The target is prefoldin subunit beta.

Target sequence: MQSENQVTSMNANNDIAEALKAVAQELQATLAQMQNVTTQLSELTITIDALSSQHPSKPVYRAIGSLLLEVEDRESLKGDLGLTMNSFQEHMDRLSSKEKELREKYDALVRAYESQ

Starting binder sequence: SSNINLTKKQRKKIKKILKFAKKIKKKMLESGIENPEEAMFELLEEEPLDDEDIKDLYNAMLTVQTLDSVDKLIKELEDILA

Predicted structure:
């Protein structure tokens, strides 16, 4: 009876420790994605402002990997960048909700672990 | 064929972007997602990338608003690699 309770307690602690590791990894990945989206939103804002003030006769380039390719229709590009900003902001909102949920889950697991 | 002379590292980056663009198209068709960037975000949650590859993908997708523009991106990348 007592040895069965000790083995069960050891398995429960190991299960909680594994869950904590998994949630921490997912939270770290979510935070990294939030940083990447924040950086991109900042760059989009700067790019749209620059595109709006640039002389119409100067060529505009976009990056594909490490290559620069000329843009034929800058007004279409400006419109596309605006739609992209909306998409990235919506994703940022979803990532923020996920981060909050993961922090709550992590805190609950810590409380469970500490009560062992 | 492409007039662009690619280094080995540049070619590798373009191949990675092409691979993900094809996965984005597949995701859109399978899930009925009309917005390519929504499909991209869902794919990235399933298959995380490092920061450099994410940045490259984000830049490639800036002008991609429809399934047709995903197809145009794929063709453009294939032409660059040709």
């Amino acid at each position: 009876m007592q040895s069965e309770n000790q083995v069960t307690s050891m398995n429960a602690n190991n299960d909680i420790a594994e869950a904590l590791k998994a949630v921490a990894q997912e939270l770290q990945a979510t935070l990294a994605q939030m940083q990447n989206v924040t950086t991109q939103l900042s760059e989009l804002t700067i790019t749209i402002d620059a595109l709006s003030s640039q002389h119409p006769s100067k060529p505009v380039y976009r990056a594909i990997g490490s290559l620069l390719l000329e843009v034929e229709d800058r007004e279409s590009l400006k419109g596309d960048l605006g739609l992209t900003m909306n998409s990235f902001q919506e994703h940022m909102d979803r990532l923020s909700s996920k981060e909050k949920e993961l922090r709550e889950k992590y805190d609950a697991l810590v409380r469970a672990y500490e009560s062992q | 064929s492409s007039n662009i002379n690619l280094t080995k590292k540049q070619r590798k980056k373009i191949k990675k972007i092409l691979k993900f663009a094809k996965k984005i198209k597949k995701k859109m068709l399978e899930s009925g997602i009309e917005n390519p960037e929504e499909a991209m975000f869902e794919l990235l949650e399933e298959e995380p990338l490092d920061d450099e590859d994410i940045k490259d993908l984000y830049n490639a997708m800036l002008t991609v608003q429809t399934l047709d523009s995903v197809d145009k991106l794929i063709k453009e990348l294939e032409d660059i690699l040709a």

Nothing here rests on binding measurements; every structure and every effect is a computed prediction.

## Design 1: position 61

For binding to the target, p.Met61Ser is predicted to be harmful. Met61 sits in the binder's third helix and only grazes the target's Thr84, and serine does the same, so the contacts do not explain the loss. Methionine favors a helix more than serine does and offers far more nonpolar surface, so it may matter to the binder's own structure. The starting sequence remains the working design.

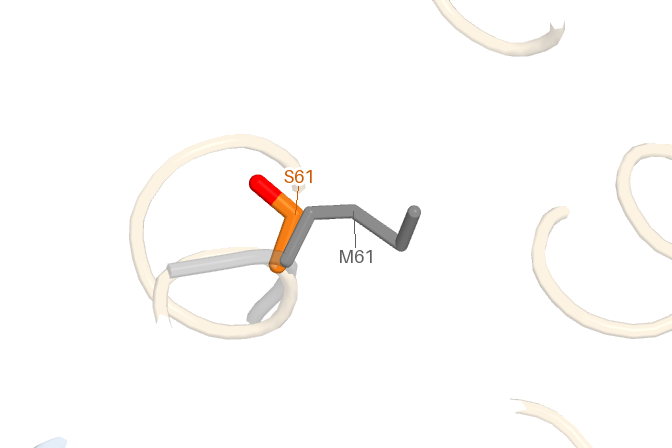
The p.Met61Ser site, with no target residue near enough to draw; in the close-ups, the old side chain is gray, the new one orange and target residues blue. Here and below, any dashes link polar atoms that lie close in one sampled model; the text counts only contacts that most of the models share.

## Design 2: position 61

In the p.Met61Val variant, the modelled interaction with the target is greatly weakened. Valine loses even the faint touch on the target's Thr84. Elsewhere, binder Thr63 comes to rest against target Leu77, while binder Asp51 loses its hydrogen bond to target Asn36. Valine is nonpolar, so hydrophobicity alone is evidently not enough here. Like serine, it is shorter than methionine and a poorer helix former, and either shortcoming could unsettle this helix. Met61 stays.

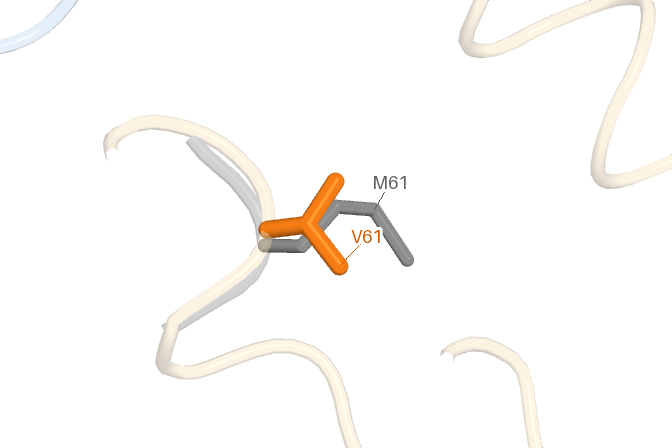
The p.Met61Val substitution, with no target residue within drawing range.

## Design 3: position 62

Per the model, p.Leu62Ala probably boosts affinity for the target. Leu62, also in the third helix, lies against the target's Leu81 and makes a backbone hydrogen bond to its Thr84. Alanine gives up the hydrophobic contact and keeps the hydrogen bond. Losing a contact is no obvious route to improvement, but leucine may be a little bulky for this spot, whereas a methyl group could let the helices settle together comfortably. The Ala62 variant becomes the working design.

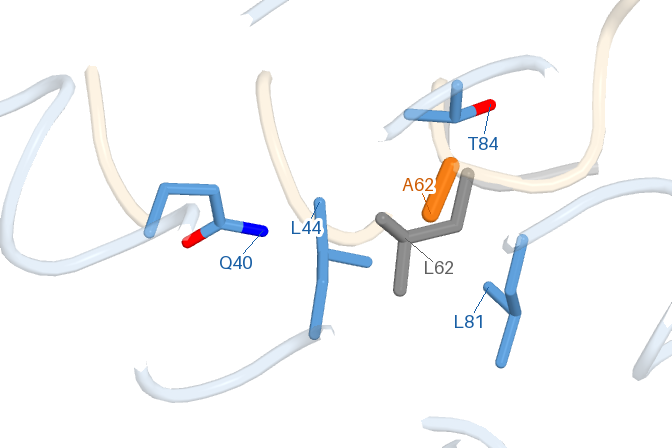
The p.Leu62Ala substitution with target residues Gln40, Leu44, Leu81 and Thr84.

## Design 4: position 76

The p.Glu76Leu substitution comes out as strongly affinity-reducing in the prediction. Glu76, in the binder's fourth helix, forms a salt bridge with Arg62 on a strand of the target. With leucine, the model cannot place the binder reliably, so there are no new contacts to interpret. Removing an acid from beside a positive charge is a plausible cause, and the glutamate is retained.

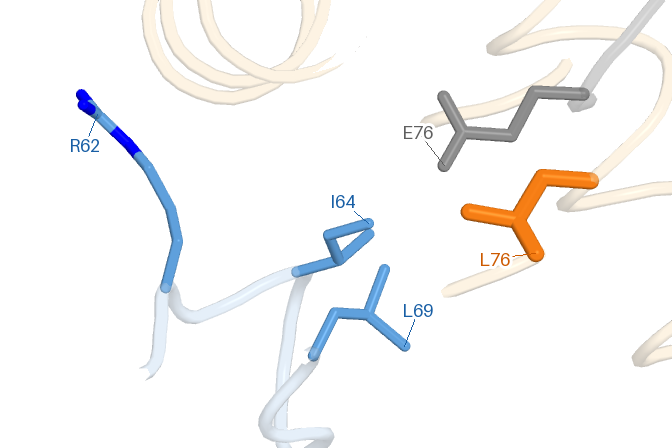
The p.Glu76Leu substitution with target residues Arg62, Ile64 and Leu69.

## Design 5: position 13

At first look, p.Lys13Arg seems binding-neutral in the model. Lys13, in the first helix, just brushes Ser66 in a target loop. Arginine keeps the positive charge and lies more fully against both Gly65 and Ser66 of that loop, but binder Ile14 loses its contact with target Ile64. The gain and the loss may simply cancel, and the working design keeps lysine.

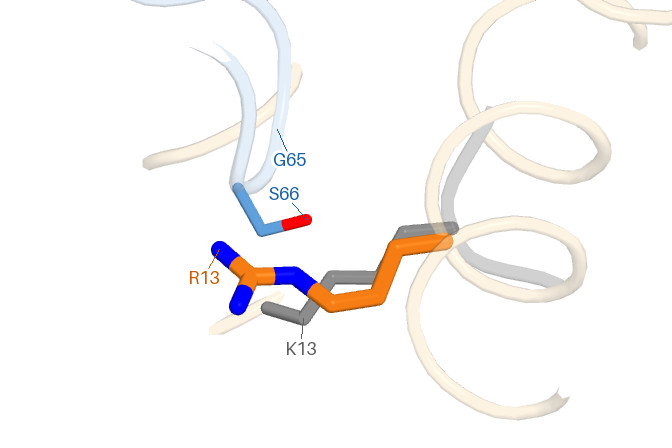
The p.Lys13Arg substitution with target residues Gly65 and Ser66.

## Design 6: position 45

The p.Glu45Lys variant is expected to associate with the target much less readily than the working design. Glu45, in the second helix, has only marginal contact with the target's His91. Lysine reverses the charge and brings it near the target's Lys98, and the hydrogen bond from binder Asp51 to target Asn36 disappears. Repulsion between the lysines is the likely culprit, which suggests that charge matters even at a position making little direct contact. The substitution is dropped.

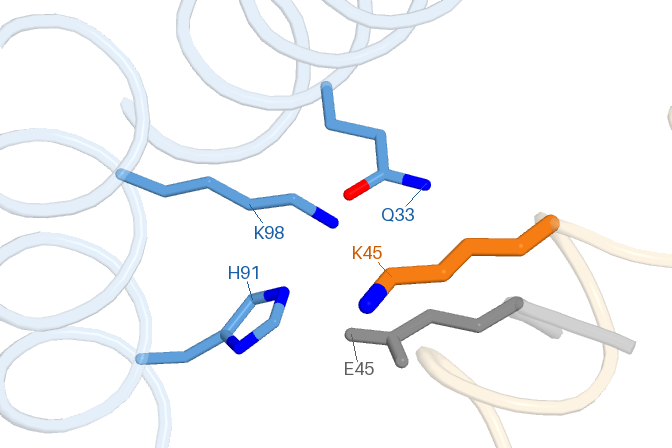
The p.Glu45Lys substitution with target residues Gln33, His91 and Lys98.

## Design 7: position 76

For binding, p.Glu76Phe is predicted to be very harmful. Phenylalanine cannot reproduce the glutamate's salt bridge to the target's Arg62, and again no trustworthy arrangement of the complex emerges. An aromatic ring can in principle stack against arginine, but nothing suggests such a rescue here. Aliphatic and aromatic replacements fare alike, pointing to a need for polarity or negative charge. Glu76 stays.

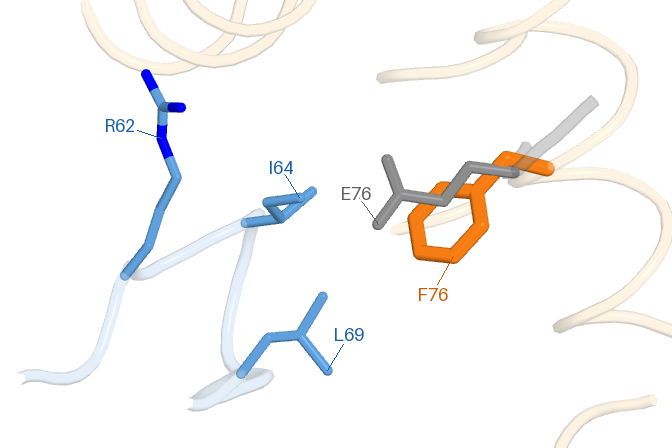
The p.Glu76Phe substitution with target residues Arg62, Ile64 and Leu69.

## Design 8: position 6

With p.Leu6Lys, the predicted interaction with the target is preserved. Leu6, in the binder's N-terminal loop, leans on the target's Leu67. Lysine makes no lasting contact with the target, while binder Glu76 picks up a contact with target Leu69. A loop can presumably let the charged side chain turn toward solvent, and binder Ile4, Ile14 and Ile80 still cover target Leu67. Leu6 looks dispensable, but its replacement brings no advantage and is not carried forward.

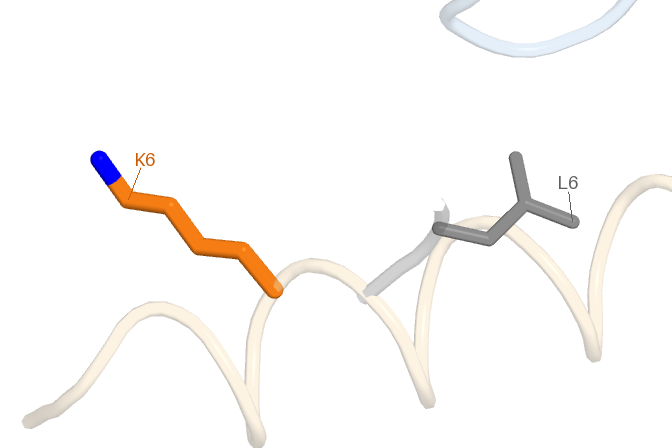
The p.Leu6Lys substitution, with the old binder laid onto the new pose and no target residue near enough to draw.

## Design 9: position 62

According to the model, p.Ala62Lys probably lowers affinity for the target. Alanine offers just its backbone hydrogen bond to the target's Thr84. Lysine keeps that, adds a hydrogen bond to target Gln40, and stretches along target Leu44 and Leu81. Binder Glu37 also gains a hydrogen bond to target Ser87, though binder Tyr58 loses contact with target Asn36.

The richer set of contacts does not pay off. Both leucine and lysine fare worse than alanine, so limited room is the simplest inference, with the added cost for lysine of a charge among leucines. Ala62 is kept.

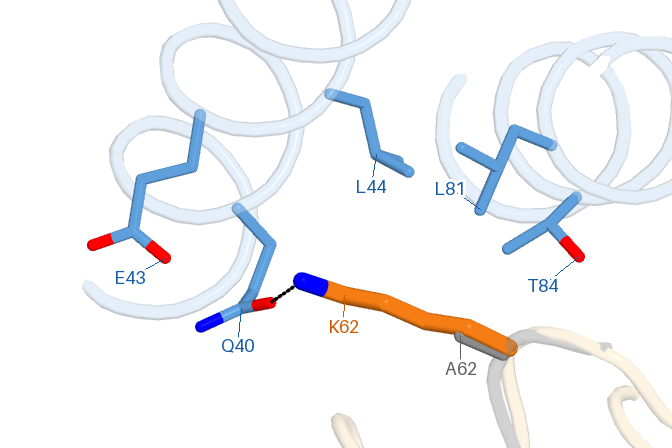
The p.Ala62Lys substitution with target residues Gln40, Glu43, Leu44, Leu81 and Thr84.

## Design 10: position 40

The calculation marks p.Met40Asp as sharply affinity-reducing. Met40, in the second helix, rests against the target's Phe88, a good match of flexible nonpolar chain and aromatic ring. Aspartate is short and charged and no longer holds on to the target. Binder Glu37 also loses its hydrogen bond to target Thr84, and binder Tyr58 its contact with target Asn36. The spread of the damage suggests that Met40 helps seat the surrounding interface, and it remains in the working design.

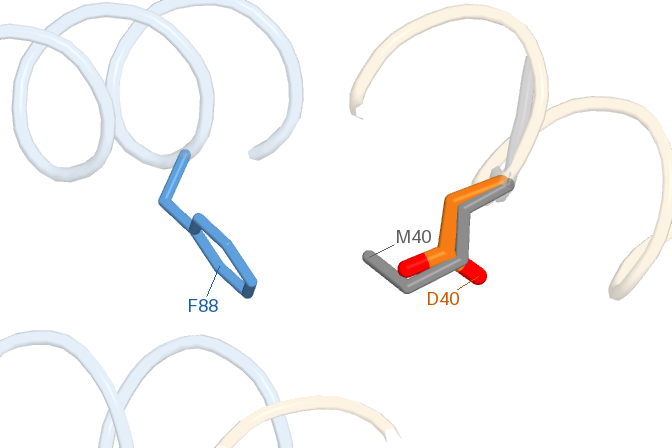
The p.Met40Asp substitution with target residue Phe88.

## Design 11: position 58

On a first reading of the prediction, p.Tyr58Arg seems to hurt binding badly. From the third helix, Tyr58 lies across the target's Asn36, Gln40 and Phe88. Arginine gives up Asn36, keeps Gln40 and Phe88, and reaches target Leu44, adding a hydrogen bond to Gln40 and a salt bridge with target Glu43.

The rest of the interface rearranges. Binder Lys13 and Lys55 gain contacts with target Gly65 and Glu43, respectively, and binder Glu37 hydrogen-bonds to target Ser87. Against that, binder Asn35 and Ala62 lose their hydrogen bonds to target Ser87 and Thr84, and binder Ile14 leaves target Ile64. The broad, rigid ring probably sets the fit in a way that a flexible charged chain cannot. Tyr58 stays.

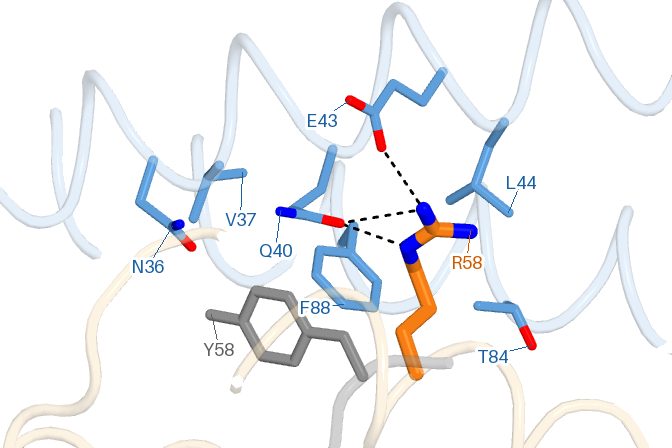
The p.Tyr58Arg substitution with surrounding target residues, including Asn36, Gln40, Glu43, Leu44 and Phe88.

## Design 12: position 76

The p.Glu76Asp variant is predicted to associate with the target about as readily as the working design. The shorter acid loses the salt bridge to the target's Arg62 and finds no other stable partner. That arginine instead hydrogen-bonds with binder Thr63 and the backbone of binder Asn59, while binder Lys13 settles against target Gly65.

This refines the lesson from leucine and phenylalanine: the salt bridge itself can go. What seems to matter is having an acidic, or at least polar, side chain here instead of a hydrophobic one. The working design keeps glutamate.

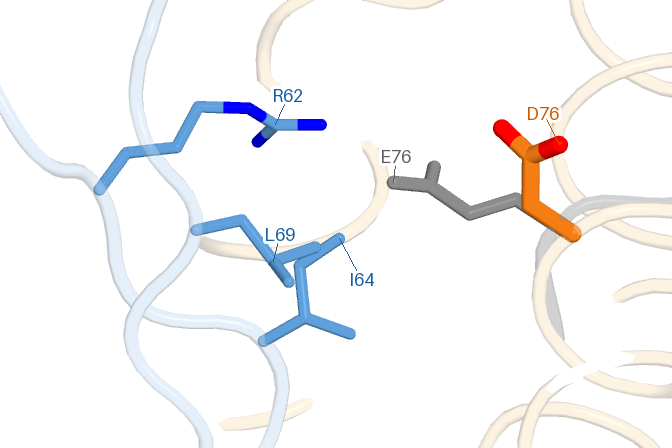
The p.Glu76Asp substitution with target residues Arg62, Ile64 and Leu69.

## Design 13: position 37

For binding to the target, p.Glu37His is computed to be beneficial. Glu37, in the second helix, lies against the target's Thr84 and Ser87 and hydrogen-bonds to Thr84. Histidine stays against both but makes its hydrogen bond to Ser87, and binder Asp56 gains a contact with target Gly65. A largely neutral ring that can donate or accept a hydrogen bond may suit these small hydroxyl-bearing residues better than a carboxylate, which is costly to strip of water. His37 joins Ala62 in the working design.

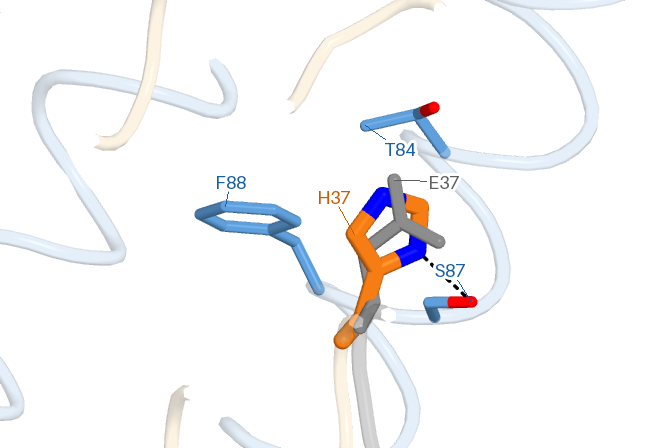
The p.Glu37His substitution with target residues Thr84, Ser87 and Phe88.

## Design 14: position 10

In the p.Gln10Arg variant, the modelled interaction is essentially maintained. Gln10, in the first helix, by now only skims the target's Ser66 and Leu67. Arginine lies more firmly on Leu67, presumably through its aliphatic stem, but binder Asp56 loses its contact with target Gly65. This looks like an even trade at the edge of the interface, and it is not adopted.

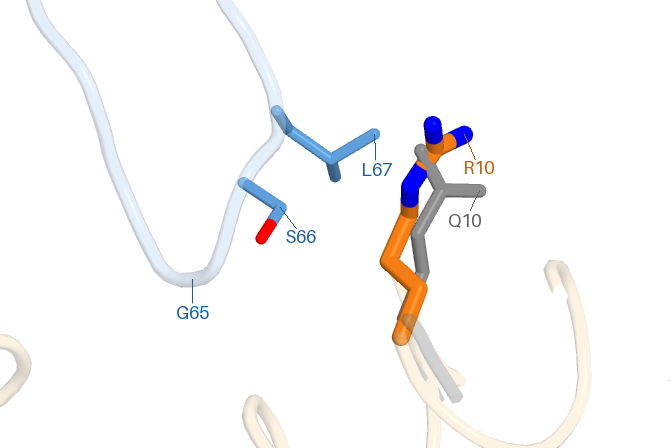
The p.Gln10Arg substitution with target residues Gly65, Ser66 and Leu67.

## Design 15: position 59

By the model's account, p.Asn59Ser probably leaves affinity about where it was. Asn59, in the third helix, has glancing contacts with the target's Gln40, Glu43 and Ala63, and serine retains those with Gln40 and Ala63. Neither small polar side chain engages the target firmly, so little seems to be at stake. The working design is unchanged.

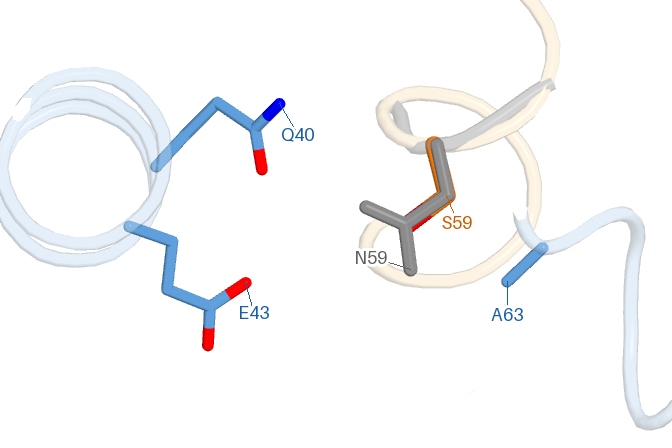
The p.Asn59Ser substitution with target residues Gln40, Glu43 and Ala63.

## Design 16: position 38

The prediction classes p.Glu38Asp as affinity-neutral. Glu38, in the second helix, sits near the target's Glu90, an unfavorable pairing of negative charges. Aspartate instead forms a salt bridge with target Arg94. That looks better on paper, but exposed charges are screened by water, and aspartate is the poorer helix former, so any gain may be small or offset. Glu38 is retained.

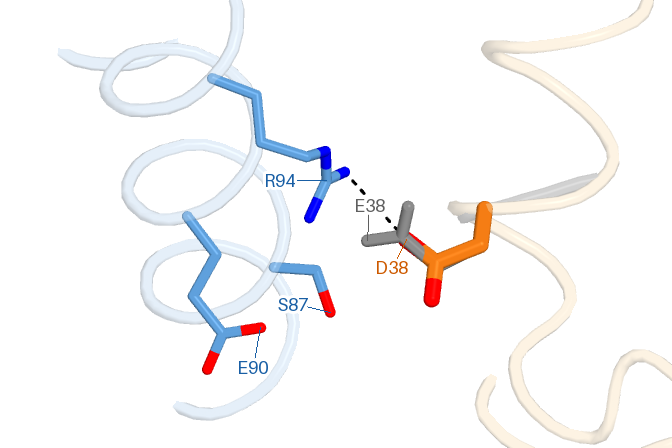
The p.Glu38Asp substitution with target residues Ser87, Glu90 and Arg94.

## What the predictions favor

The best design overall is design 13, carrying p.Leu62Ala and p.Glu37His. It is predicted to bind far better than the starting sequence, with a confidently modelled interface.

Final binder sequence: SSNINLTKKQRKKIKKILKFAKKIKKKMLESGIENPHEAMFELLEEEPLDDEDIKDLYNAMATVQTLDSVDKLIKELEDILA

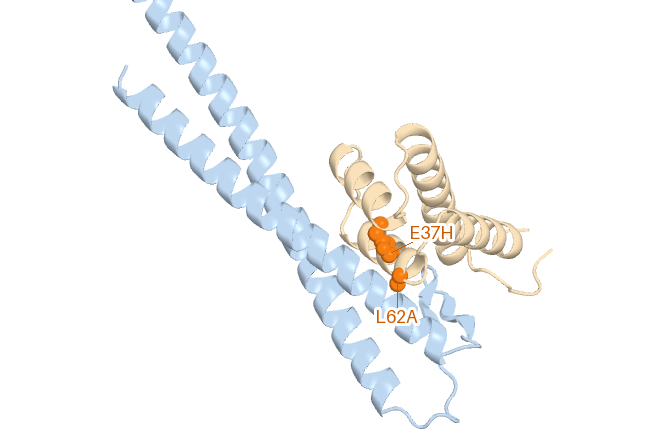
The whole final complex, with the target pale blue, the binder pale orange and the side chains that differ from the start as orange spheres.

On the target's helices, the predictions favor nonpolar and aromatic side chains around Phe88. Binder Met40 and Tyr58 serve here, and the charged replacements tried are very costly. Binder Phe41 lies alongside them, though it is untested. Near target Thr84 and Ser87, histidine is preferred to glutamate at binder position 37, and little bulk is wanted at position 62, where alanine keeps the backbone hydrogen bond. Binder Met61 is worth keeping, probably for structural reasons.

On the target's strands, Ile64 and Leu67 are covered by binder isoleucines at positions 4, 14, 17 and 80, also untested, while target Arg62 appears to favor an acid at binder position 76. Binder positions 6, 10, 13, 38 and 59 tolerate the substitutions tried.

The predictions argue against a hydrophobic side chain at binder position 76, a positive charge at 45 near target Lys98, a long side chain at 62, and serine or valine at 61. An added hydrogen bond or salt bridge is not enough by itself; the fit of the whole interface appears to count for more.